The target is immunity protein 8 of a bacterial polymorphic toxin system: MNAEIKRLHSPDIHDLELYQPEVPEKFGFLLQVMVGPEGVDGEESFDIEVCTPKWLEETYGMNEVVIGRHHLIVREYNYQKIADTIQDFLRECTGESWIEVAEKVSRLGKWEFEDYID

The starting binder is a nanobody: QVQLVESGGGLVQAGGSLRLSCAASGRTDIIYATAWFRQAPGKEREFVAAVRWNGGTEYADSVKGRFTISRDNAKNTVFLQMNSLKPEDTAVYYCAALTDPRSVRTAENYDYWGQGTQVTVSS

Folding the sequences together gives this model.
Amino acid sequence: MNAEIKRLHSPDIHDLELYQPEVPEKFGFLLQVMVGPEGVDGEESFDIEVCTPKWLEETYGMNEVVIGRHHLIVREYNYQKIADTIQDFLRECTGESWIEVAEKVSRLGKWEFEDYID
Amino acid sequence: QVQLVESGGGLVQAGGSLRLSCAASGRTDIIYATAWFRQAPGKEREFVAAVRWNGGTEYADSVKGRFTISRDNAKNTVFLQMNSLKPEDTAVYYCAALTDPRSVRTAENYDYWGQGTQVTVSS
Repeated sequence: MNAEIKRLHSPDIHDLELYQPEVPEKFGFLLQVMVGPEGVDGEESFDIEVCTPKWLEETYGMNEVVIGRHHLIVREYNYQKIADTIQDFLRECTGESWIEVAEKVSRLGKWEFEDYID
Repeated sequence: QVQLVESGGGLVQAGGSLRLSCAASGRTDIIYATAWFRQAPGKEREFVAAVRWNGGTEYADSVKGRFTISRDNAKNTVFLQMNSLKPEDTAVYYCAALTDPRSVRTAENYDYWGQGTQVTVSS
């Protein structure tokens, strides 16, 4: 079973392909990567904070320690580079079940079932 | 390669209770969700309840508050506790297994089915 990007969505950005940050080196937004099994309609959300080093510096204070899970850190906004990076990561997210695949994808983006206990 | 076996069906009077069991065997590690569907004579198969691998549950409106789905992971068994039974609950109840994140309410998405167990609710 292989992972497939079903769509990229952001509640903060109307059109990700046309987005131009006001300050090219300072932005941060939520990216929802909808991922499902290749060739199947099903999908689940894996959430990524796409941000720049300047945005991190201004968002977090000197005394804050940030656990950097589920961050995609970029020097500038480039939709195709972001999409290609996510696609390359997903290429290695394989398994015999959706749960196994989704656990691997969750290393990149916060899965809505992350930290679920039976 | 998933096998499902239902049990616990029978005859019960209106207002009574039954507990159905669905035992899974084989490749149980691939199960995303287990559901109960039911089919009365001359009617289409309808969704009753589902439990996802993470414990999340869904219910048809007609059974909410009366039926409870649960799972025992140690035994690979899913249960349907049916309380306050009505004559309109009379049907063959089927257990089914879904292996991907498609809708749990859609019978056509389920790849594995049990043989069914009869539930009859008398007036």

The site is mostly loops, with helical W98 and I99 and strand residues P37 and E44. It mixes acidic side chains with nonpolar ones, including target V40, W111, F113 and Y116. All three binder CDR loops reach it.

Numbering runs sequentially along each chain, not by an antibody scheme, and residues belong to the binder unless marked as the target's. All structures and binding changes here are computed predictions, not observations. Each mutant is built on, and compared with, the best design so far, called the reference.

## Mutant 1: I30R+P101A

I30 in CDR1 rests on target S97, and P101 in CDR3 nestles against target P37, G42, E44 and W98. Relative to the reference, the pair is predicted to strongly disfavor complex formation. No reliable pose emerges. Losing proline's rigid ring may matter, but neither swap is isolated.

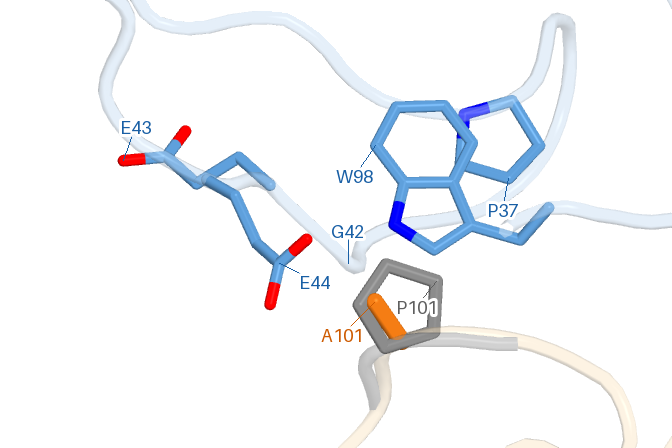
P101A overlaid on the reference pose, with the old side chain gray, the new one orange, and target P37, E44 and W98 blue. Each close-up shows one of several predicted models, with close polar atoms joined by dashes; a bond that most other predictions lack is treated as absent in the text.

## Mutant 2: D29S+Y32G+N54L

In CDR1, D29 grazes target S97, while Y32 hydrogen-bonds to target E44 and lies against target W98. N54 in CDR2 contacts target F113 and Y116, with a backbone hydrogen bond to the latter. These swaps sharply reduce predicted affinity. The pose is uncertain, plausibly because glycine removes the whole Y32 side chain.

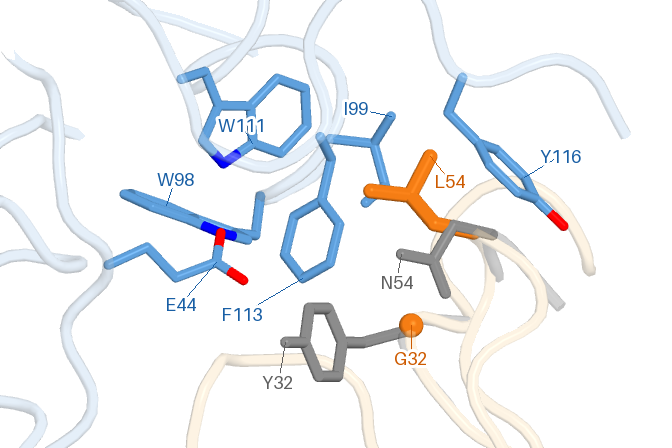
N54L+Y32G on the reference pose, near target E44, W98, F113 and Y116.

## Mutant 3: Y32R

This swap alone replaces the ring beside target E44 and W98. Modelled binding weakens greatly, with no dependable pose. Arginine could pair with glutamate, but charge apparently cannot substitute for tyrosine's fit.

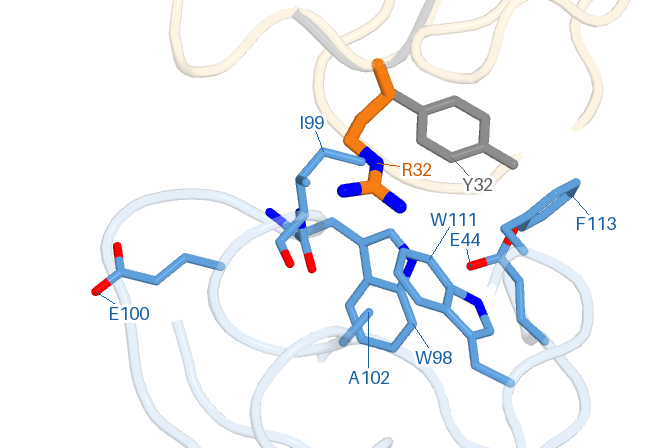
Y32R on the reference pose, near target E44 and W98.

## Mutant 4: W53Y+P101L

W53 in CDR2 covers target I99, W111 and F113, and P101 sits by target P37 and W98. The mutant performs far worse than the reference in the prediction. Its placement is unresolved. Leucine may crowd the proline site, or tyrosine's hydroxyl may suit the nonpolar patch poorly.

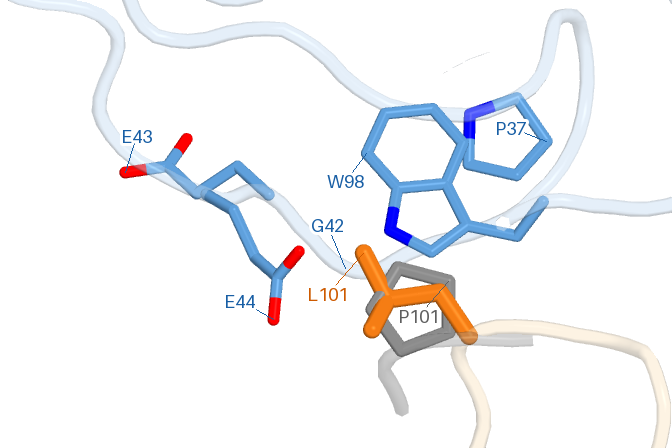
P101L beside target P37, E44 and W98.

## Mutant 5: Y32H+N54V+T99F

Y32 bonds to target E44, N54 meets target F113 and Y116, and T99 in CDR3 brushes target M1 and W98. Together, the swaps seem to strongly disfavor the modelled complex. No clear pose results. Histidine may be too short to replace tyrosine, though any swap could contribute.

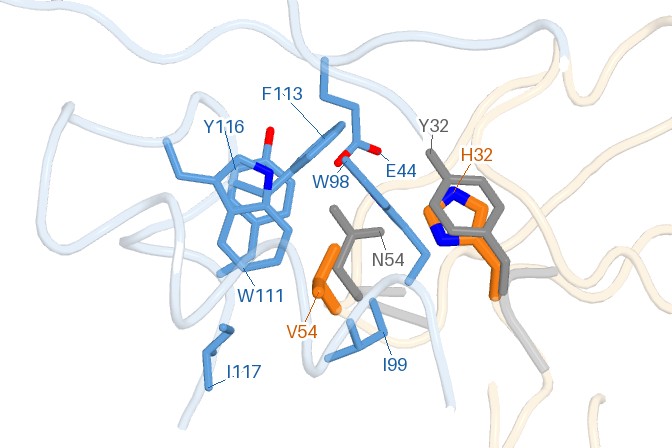
N54V+Y32H beside target E44, W98, F113 and Y116.

## Mutant 6: I31L+D100F+R102M

I31 in CDR1 has no stable contact, while D100 and R102 in CDR3 both touch target V40. Incorporating these swaps boosts predicted affinity, and this becomes the reference. F100 spreads over target M1, P37 and V40, M102 meets target D41, and L31 still lacks a steady partner. Trading a carboxylate for a ring on nonpolar surface plausibly helps, but the credit belongs to the set.

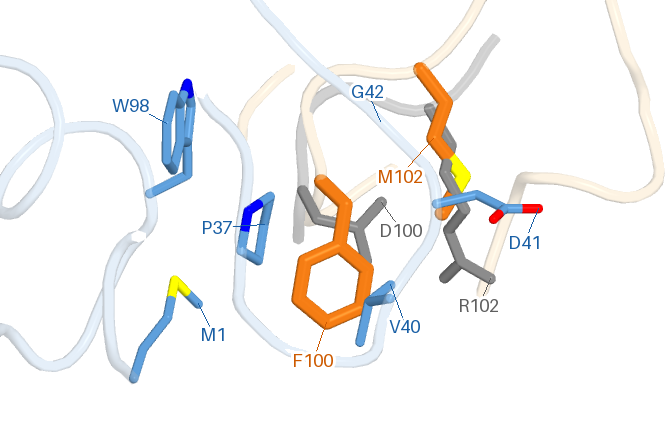
D100F+R102M beside target M1, P37, V40 and D41.

## Mutant 7: D29Y+Y32F+N54D

D29 lies near the like charge of target E96. Y32 contacts target E44, W98 and now I99, and N54 touches target F113 and Y116. With these swaps, binding is expected to weaken greatly. No trustworthy pose remains. Phenylalanine lacks the hydroxyl for bonding to target E44, which is one possible cause.

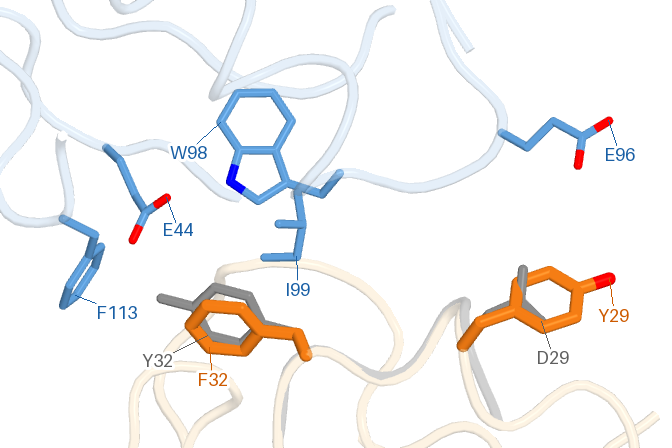
Y32F+D29Y on the reference pose, near target E44, E96 and W98.

## Mutant 8: W53D+N54D

W53 and N54 together cover target I99, W111, F113 and Y116. This mutant is computed to perform far worse than the reference, without a settled pose. Removing the large ring and placing adjacent charges against nonpolar surface is probably costly.

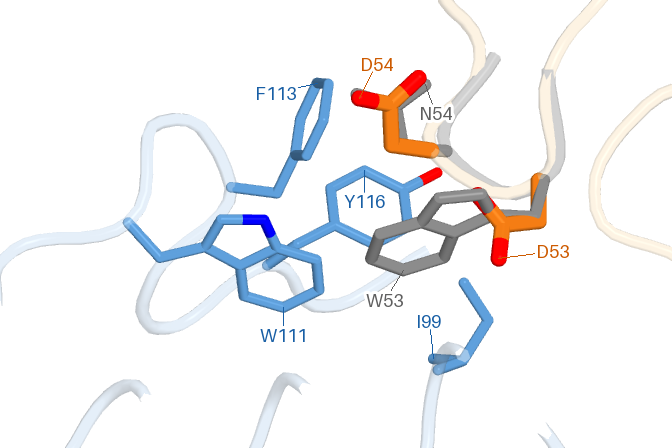
W53D+N54D on the reference pose, near target I99, W111, F113 and Y116.

## Mutant 9: Y32L

Y32 offers a hydrogen bond to target E44 and packing to target W98 and I99. Leucine is predicted to strongly disfavor complex formation. The pose is undetermined, and hydrophobicity alone appears insufficient here.

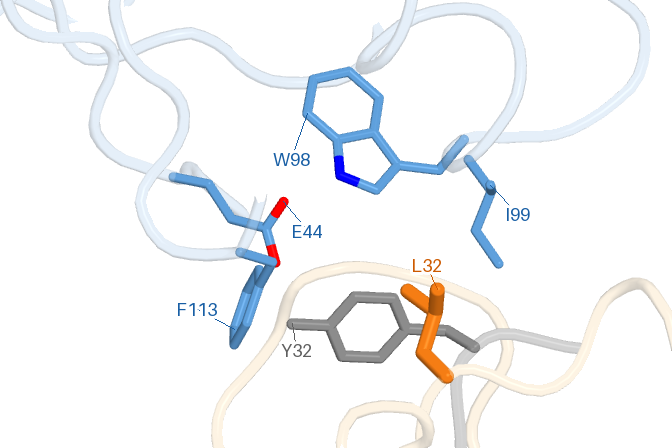
Y32L beside target E44, W98 and I99.

## Mutant 10: Y32I

Isoleucine replaces the same tyrosine beside target E44, W98 and I99. It reduces predicted affinity, though less drastically than leucine. I32 keeps target W98 and I99 but loses target E44, the likely cost. W53 also leaves target F113 and Y116, while R52 gains target F113. The contacts do not explain why the two isomers differ.

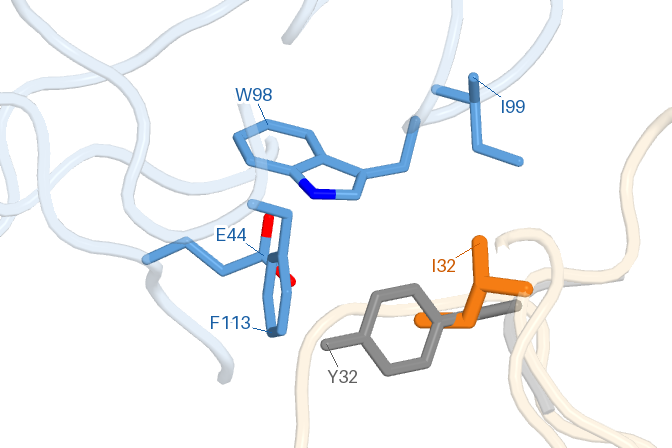
Y32I beside target E44, W98 and I99.

## Mutant 11: W53F

W53 lies across target I99, W111, F113 and Y116. With phenylalanine there, modelled binding strengthens, and the swap is carried forward. F53 keeps all those partners, although Y32 loses target I99 and N54 loses its backbone hydrogen bond to target Y116. The smaller ring may fit more comfortably, but the contacts alone do not explain the gain.

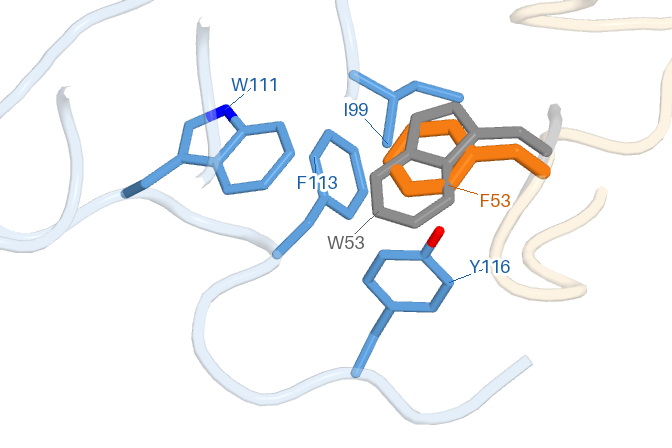
W53F beside target I99, W111, F113 and Y116.

## Mutant 12: Y32N+R52K+N54I

Y32 engages target E44 and W98, R52 in CDR2 skims target F113, and N54 meets target F113 and Y116. The mutant's predicted binding is far worse than the reference's. No convincing pose appears. Asparagine can hydrogen-bond but lacks tyrosine's reach and ring, which may contribute.

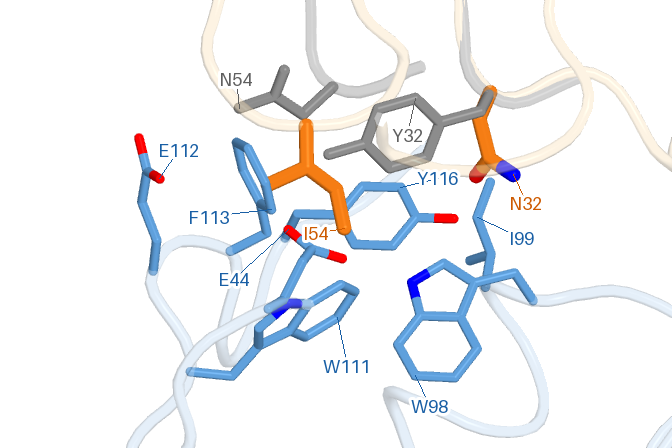
N54I+Y32N on the reference pose, near target E44, W98, F113 and Y116.

## Mutant 13: F100M+P101Q

F100 covers target M1, P37 and V40. P101 fits against target P37, G42, E43, E44 and W98, with a hydrogen bond between its backbone and that of target E43. The pair seems to strongly disfavor the computed complex. The pose is unreliable, perhaps because flexible chains replace two rings that shape this contact.

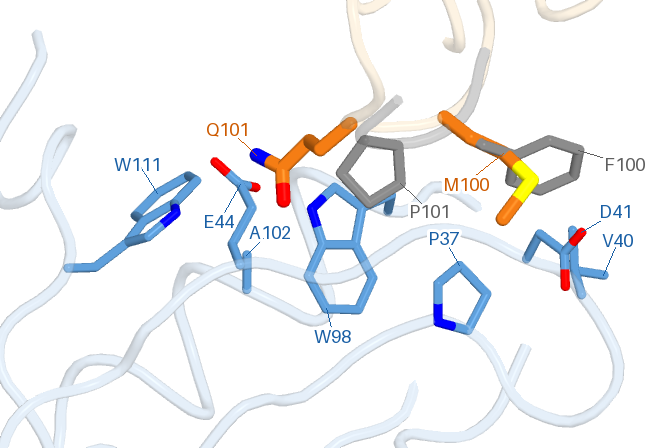
P101Q+F100M on the reference pose, near target P37, V40, E44 and W98.

## Mutant 14: L31I+N54D

L31 only grazes target I99, and N54 rests on target F113 and Y116. Incorporating both swaps boosts predicted affinity, giving a new reference. I31, the starting residue, and D54 keep the same partners, so the contacts offer no explanation. N54D also appears in mutants 7 and 8, showing that a poor combination need not rule out each member.

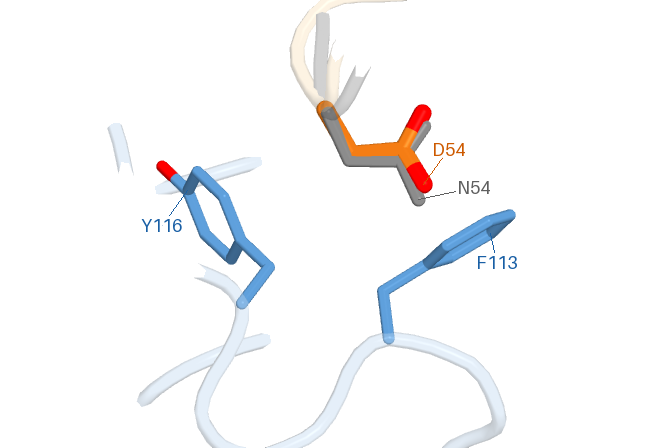
N54D beside target F113 and Y116.

## Mutant 15: F53Y+D54N

F53 touches target I99, W111, F113 and Y116, and D54 shares the last two. With these swaps, binding is expected to weaken greatly. Y53 retains only target I99 and W111, and N54 only target F113. The added hydroxyl may displace the ring, consistent with mutant 4, but reverting position 54 may also cost.

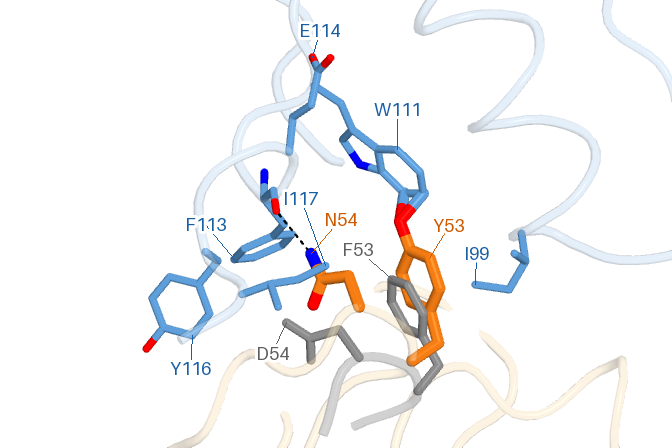
F53Y+D54N beside target I99, W111, F113 and Y116.

## Mutant 16: M102G

M102 leans on target D41. The glycine mutant performs worse than the reference in the prediction. G102 has no steady contact, F100 loses target M1 and P37, and P101 loses target G42. A new salt bridge from framework K75 to target D118 does not compensate. Glycine probably loosens CDR3.

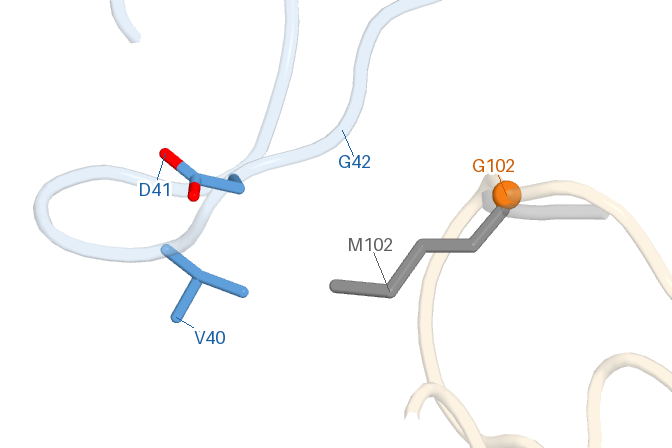
M102G beside target V40, D41 and G42.

## Mutant 17: Y32L+M102L

Y32 contacts target E44 and W98, and M102 touches target D41. Relative to the reference, the pair is predicted to strongly disfavor complex formation. L102 keeps target D41, while L32 meets target W98 and I99 but misses target E44. Given mutant 9, Y32L is the likelier cause.

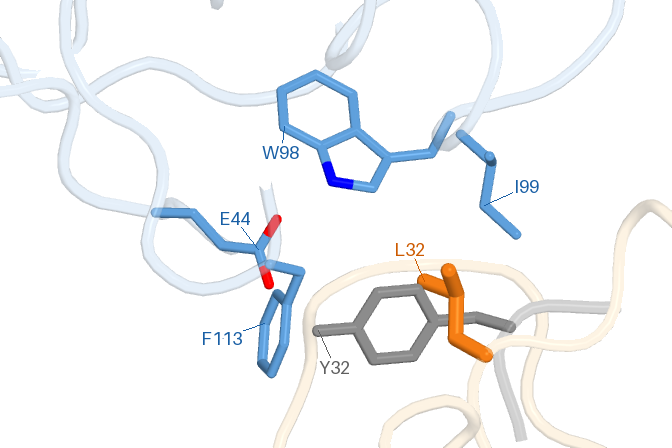
Y32L beside target E44, W98 and I99.

## What the predictions favor

The best design is mutant 14, which carries W53F+N54D+D100F+R102M and is predicted to bind far better than the start: QVQLVESGGGLVQAGGSLRLSCAASGRTDIIYATAWFRQAPGKEREFVAAVRFDGGTEYADSVKGRFTISRDNAKNTVFLQMNSLKPEDTAVYYCAALTFPMSVRTAENYDYWGQGTQVTVSS

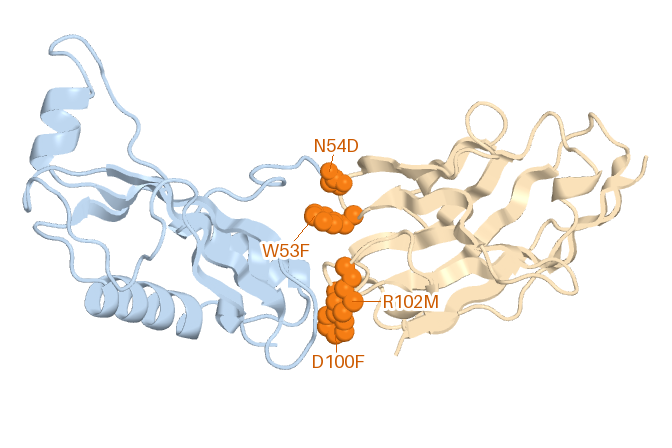
The final complex, with the target pale blue, the binder pale orange and side chains differing from the start as orange spheres.

In CDR1, the predictions favor tyrosine at 32, combining a hydrogen bond to target E44 with packing on target W98. Arginine, leucine and isoleucine each fare worse as single swaps. R27 keeps a salt bridge to target E96, though its value is untested.

In CDR2, they favor a nonpolar ring at 53 against target I99, W111, F113 and Y116, with phenylalanine ahead of tryptophan. Aspartate suits 54 alongside F53 and I31.

In CDR3, they favor aromatic F100 on target M1, P37 and V40, rigid P101 against target G42 through E44, and methionine over glycine at 102. They argue against replacing Y32 and, on evidence from combined swaps only, against replacing P101 or putting tyrosine or aspartate at 53.